Our target was a polyketide cyclase from Pseudoponticoccus marisrubri: MFLDPNWHFVQRDMLFEIRKYDEVTNGCWRNTQTSVDRVSLELVRSQASIVEVQLRAATVVITALGYEINSTNCAVTVRTEVYAPHRVDASVDGYPITAVFPSLLWEQTAILTGPKRTMSGRVAETHTKHIRKFLIELSQKARELRTTALGTR

Our starting binder was this nanobody, numbered sequentially rather than by an antibody scheme: EVQLVESGGGTVQPGGSLRLSCEVSGTDFTIPGMGWDRQAPGKQRELVATIFKSGSLLYADSVKGRFAISRDKDKNTVYLEMNNLKPEDTAVYYCDVAWRNLRTGILKMSWGQGTQVTVSS

The site was a helix and a nearby strand. On the helix, the target's Arg45 formed salt bridges with the binder's Asp37 and Asp96 and lay against its Leu47, Met109 and Trp111. From CDR2, Thr50 and Phe52 covered target Leu41, while Phe52 and Ser54 met the target's own Asp37. From CDR3, Leu107 reached target Val44 and Ile50, and Arg100 paired with target Glu52. Every structure and binding effect here was computed, and none was measured in a laboratory.

Relative to the starting design, F52Y was predicted to bind far worse. The binder's Phe52 had rested on target Asp37 and Leu41, and with tyrosine no reliable binding pose emerged. The added hydroxyl may have been hard to accommodate against the helix.

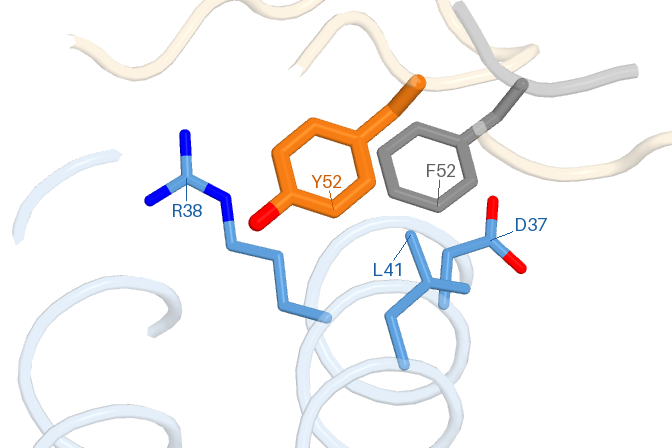
F52Y beside target Asp37, Arg38 and Leu41, with the old side chain gray, the new one orange and target residues blue. Dashes in these pictures mark polar contacts in a single prediction; a bond that most other predictions lack is treated as absent in the text.

For L57E, the prediction was a neutral change. Leu57 in CDR2 had only grazed target Arg38, and glutamate found no lasting partner despite its complementary charge. Binder Ser54 lost its hydrogen bond to target Asp37, and the starting design stayed.

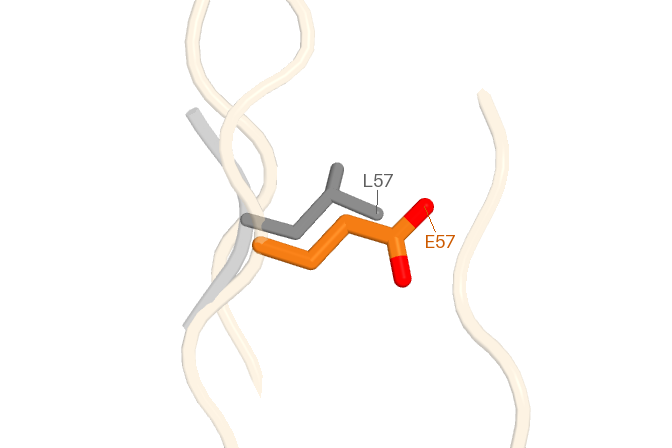
L57E, with no target residue near enough to draw.

Carrying S54Y+S56N+D96L+L107Y, the binder was predicted to bind far worse. These substitutions replaced side chains that had hydrogen-bonded to target Asp37, paired with Arg45 and nestled against Val44 and Ile50. The complex became uncertain, and we could blame no single substitution.

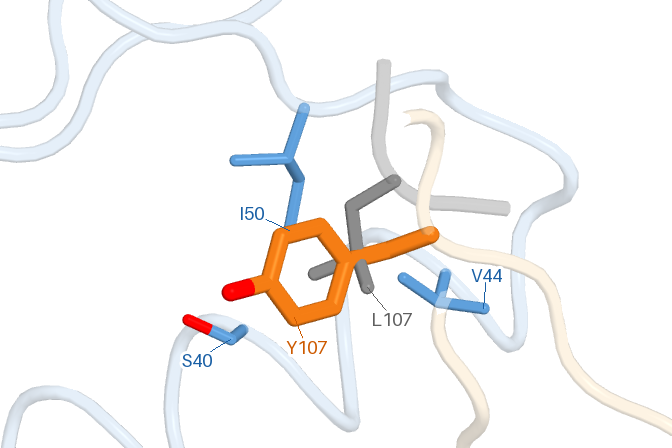
L107Y beside target Ser40, Val44 and Ile50.

Against the best design so far, S54M+L58R+I106F+L107N was modelled as binding far worse, with no dependable pose. Binder Leu58 and Ile106 had been peripheral, whereas Leu107 had lain on target Val44 and Ile50. Polar asparagine plausibly suited that greasy patch poorly, though it was not tested alone.

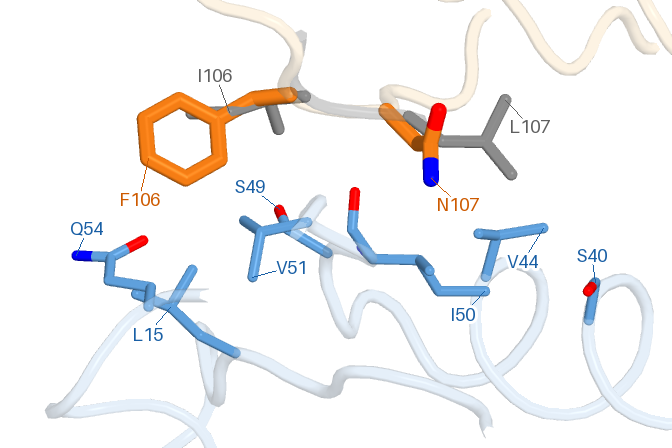
L107N+I106F, laid onto the earlier design's pose, near target Val44, Ser49, Ile50 and Val51.

For D28N+L102S+K108R+M109N, the computed result was a large setback, and the binder could not be placed with confidence. Of these binder residues, only Met109 in CDR3 had made substantial contact, against target Val44 and Arg45. Losing that nonpolar cover was one likely cause.

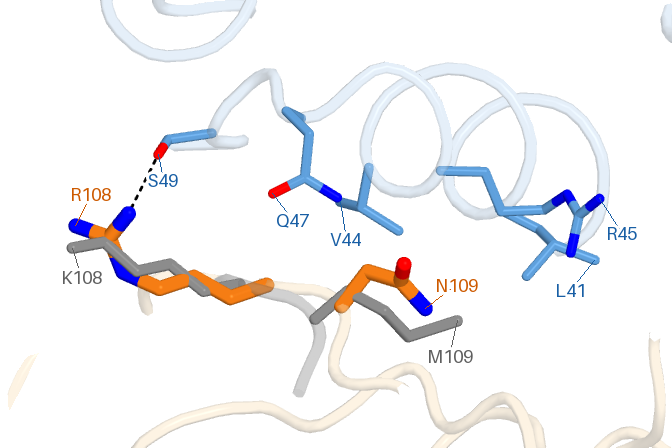
M109N+K108R near target Val44, Arg45 and Ser49.

With L58I+W99H, the binder was expected to bind better, and both substitutions were carried forward. Position 58 in CDR2 brushed target Arg38 and Leu41 before and after, while position 99 in CDR3 had no steady contact either way. The contacts did not explain the gain.

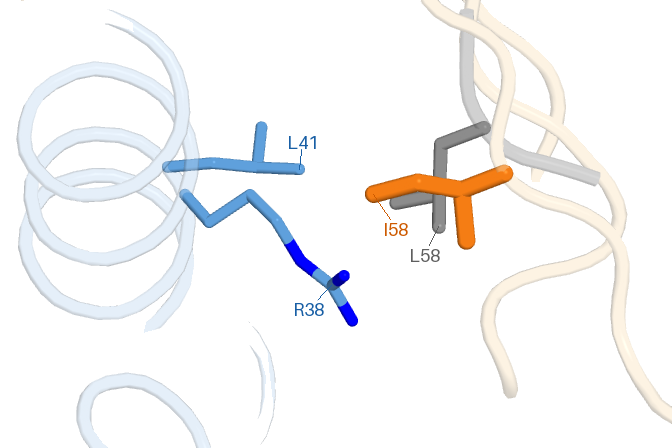
L58I beside target Arg38 and Leu41.

Relative to that new best design, F52Y+D96P was predicted to bind far worse. The binder's ring at 52 kept target Leu41 but traded Asp37 for Arg38. Target Arg45 lost both its salt bridge to position 96 and its contact with binder Trp111, although binder Ala98 now met target Leu41. Tyrosine had already fared badly alone, so proline's share was unclear.

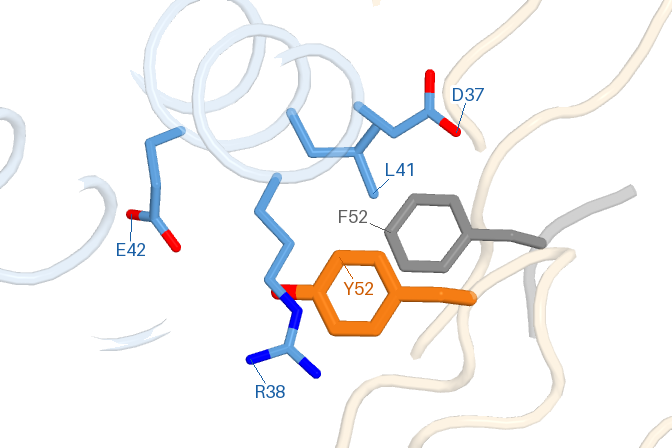
F52Y among target Asp37, Arg38, Leu41 and Glu42.

For D96T, the prediction was an improvement, and it was kept. This CDR3 position gave up its salt bridge to target Arg45, and threonine made no steady contact in return. Why might that help? With binder Asp37 already paired to that arginine, a second carboxylate may have cost more to remove from water than it repaid.

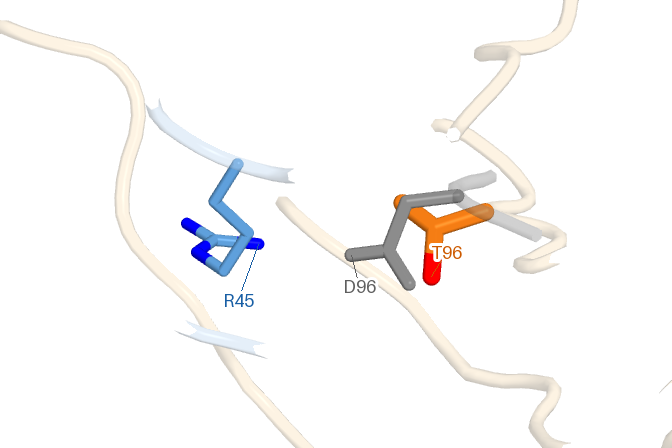
D96T beside target Arg45.

Carrying F52R+L107Q, the binder was modelled as binding far worse than the best design so far. Phe52 had covered target Leu41, and Leu107 had covered target Val44 and Ile50. Both hydrophobic patches were now offered polar side chains, which may be why no convincing pose remained.

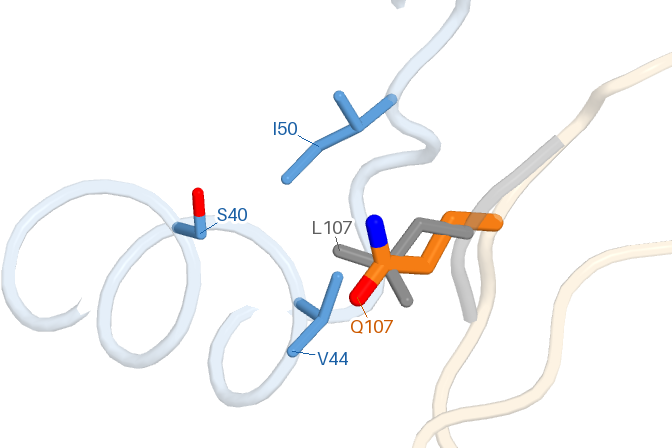
L107Q beside target Ser40, Val44 and Ile50.

Relative to the same best design, F52R alone was expected to bind far worse. We might have imagined arginine pairing with target Asp37, but again the pose was unresolved. Position 52 seemed to need a nonpolar surface, even beside an acid.

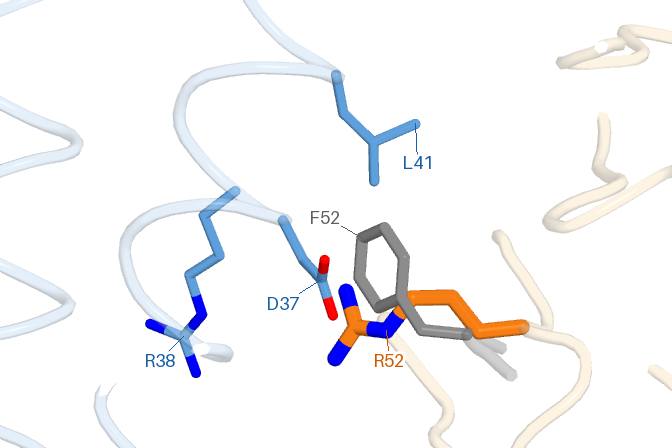
F52R beside target Asp37, Arg38 and Leu41.

For S54H+S56V, the computed verdict was a setback. In CDR2, Val56 settled against target Thr34, which serine had only skimmed, but His54 lost the hydrogen bond to target Asp37. The new packing apparently did not compensate.

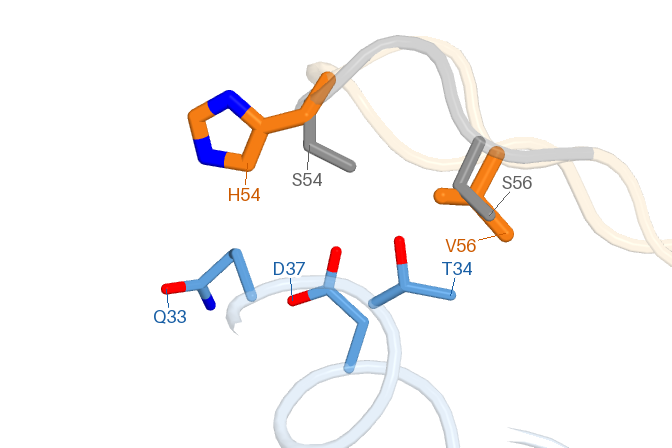
S54H+S56V near target Gln33, Thr34 and Asp37.

With P32F+G33A+F52I+R100K, the binder was predicted to bind better, and this became the best design so far. CDR1 joined the interface: Phe32 lay across target Asp37, Ser40 and Leu41, where proline had made no steady contact, and Ala33 lightly touched that leucine. The smaller Ile52 retained only target Asp37, so the aromatic cover of Leu41 had effectively moved between loops. Lys100 formed a salt bridge with target Glu52, which Arg100 had by then only grazed.

Elsewhere, binder Trp111 gained target Gln47, while binder Ser54 and Lys108 lost their contacts with target Asp37 and Ser49, respectively. The credit belonged to the substitutions as a group.

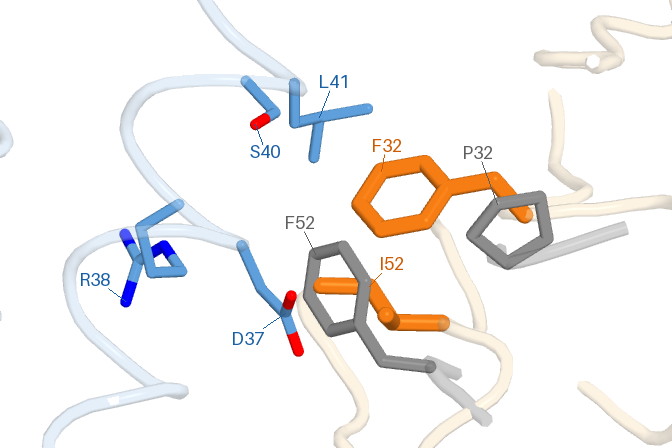
F52I+P32F beside target Asp37, Arg38, Ser40 and Leu41.

Compared with that design, A33Y+A98D+I106R+L107R was modelled as binding far worse, and no trustworthy pose emerged. Three nonpolar CDR3 residues near target Val44 and Ile50 became charged, while a bulky tyrosine replaced the alanine next to target Leu41. Either buried charge or crowding could have been responsible.

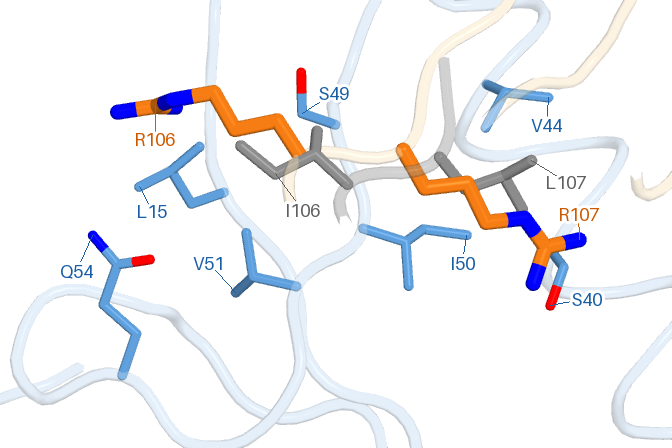
L107R+I106R near target Val44, Ser49, Ile50 and Val51.

For M109T, the prediction was a setback. The binder's threonine still touched target Val44 and even hydrogen-bonded to its backbone, but it lost methionine's contact with target Arg45. A long, flexible side chain spanning both residues seemed worth more than the new bond.

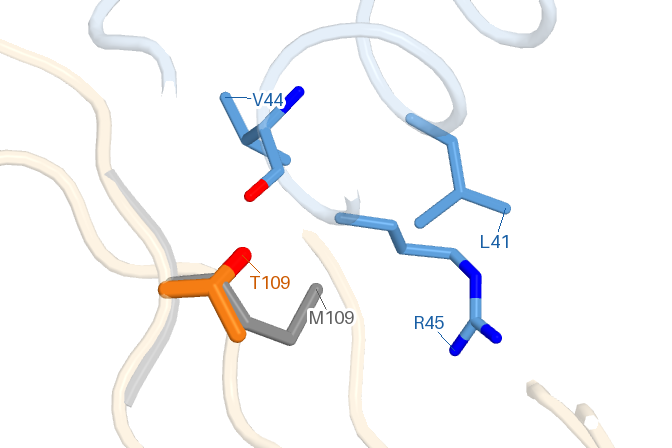
M109T beside target Leu41, Val44 and Arg45.

Carrying T50F+L107V, the binder was expected to bind far worse than the best design so far. Locally, little changed: Phe50 still met target Leu41, and Val107 kept target Val44 and Ile50, including the backbone hydrogen bond to Ile50. However, framework Trp111 came away from target Arg45 and Gln47. Perhaps the altered side-chain sizes shifted how the binder sat.

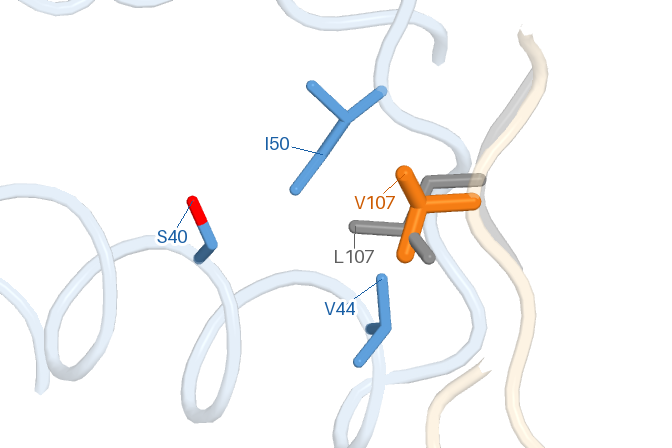
L107V beside target Ser40, Val44 and Ile50.

Relative to the best design so far, T50S+I52V+I58E+I106Y was predicted to bind worse. CDR2 gathered around target Arg38: Ser50 left target Leu41 to hydrogen-bond with the arginine, Val52 leaned on it, and Glu58 replaced isoleucine's packing with a salt bridge. That glutamate also paired with target Arg132, but sat near the like charge of target Glu42. In CDR3, Tyr106 reached target Leu15.

Despite further new contacts from binder Phe32, Ala33 and Ser54, Leu107 lost target Val44, and Trp111 lost target Arg45 and Gln47. The gains seemed to come at the expense of the central packing.

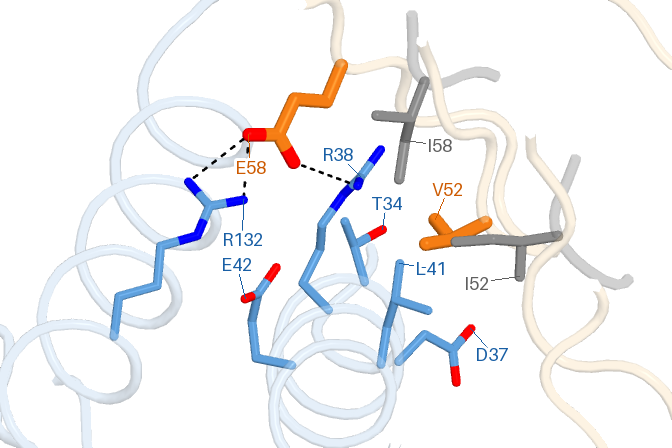
I52V+I58E among target Asp37, Arg38, Glu42 and Arg132.

For F32T, the modelled outcome was a setback. Threonine in CDR1 kept none of the ring's contacts with target Asp37, Ser40 and Leu41. Because this substitution came alone, it supported the idea that Phe32 itself contributed.

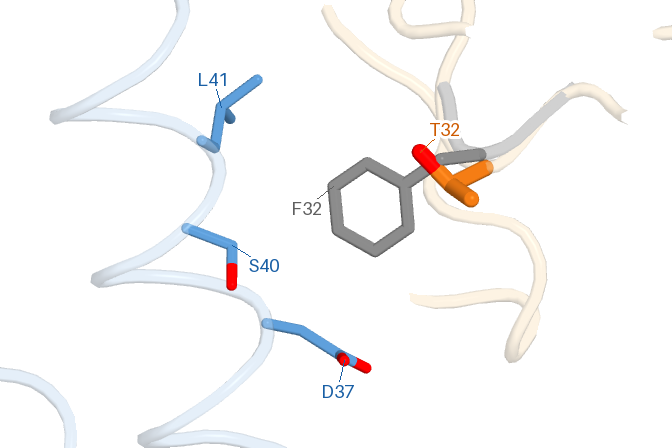
F32T beside target Asp37, Ser40 and Leu41.

The best design overall therefore carried P32F+G33A+F52I+L58I+D96T+W99H+R100K. It was predicted to bind far better than the start, with moderate confidence in the modelled interface.

Its sequence was: EVQLVESGGGTVQPGGSLRLSCEVSGTDFTIFAMGWDRQAPGKQRELVATIIKSGSLIYADSVKGRFAISRDKDKNTVYLEMNNLKPEDTAVYYCTVAHKNLRTGILKMSWGQGTQVTVSS

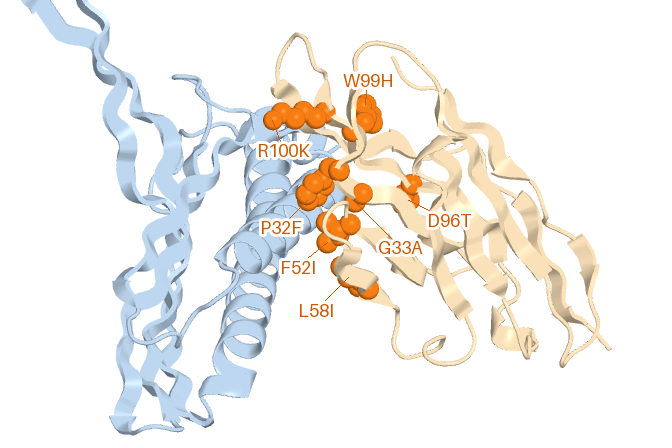
The final complex, with the target pale blue, the binder pale orange and side chains that differ from the start as orange spheres.

So what did this target want from a binder? The predictions favored nonpolar cover along its helix and strand: an aromatic ring at binder position 32 over target Leu41, Thr50 and Ile52 alongside, and Leu107 on target Val44 and Ile50, its backbone bonded to the strand. Around target Arg45, they favored the binder's long Met109, framework Leu47 and Trp111, and an acid at 37, with neutral threonine at 96. At the edges, the best design placed Ile58 on target Arg38 and a positive charge, Lys100, by target Glu52.

The predictions disfavored tyrosine or arginine at binder position 52 and threonine at 32 or 109. Every design that replaced Leu107 fared far worse, though always alongside other substitutions. The predictions also argued against trading established packing for extra hydrogen bonds or salt bridges.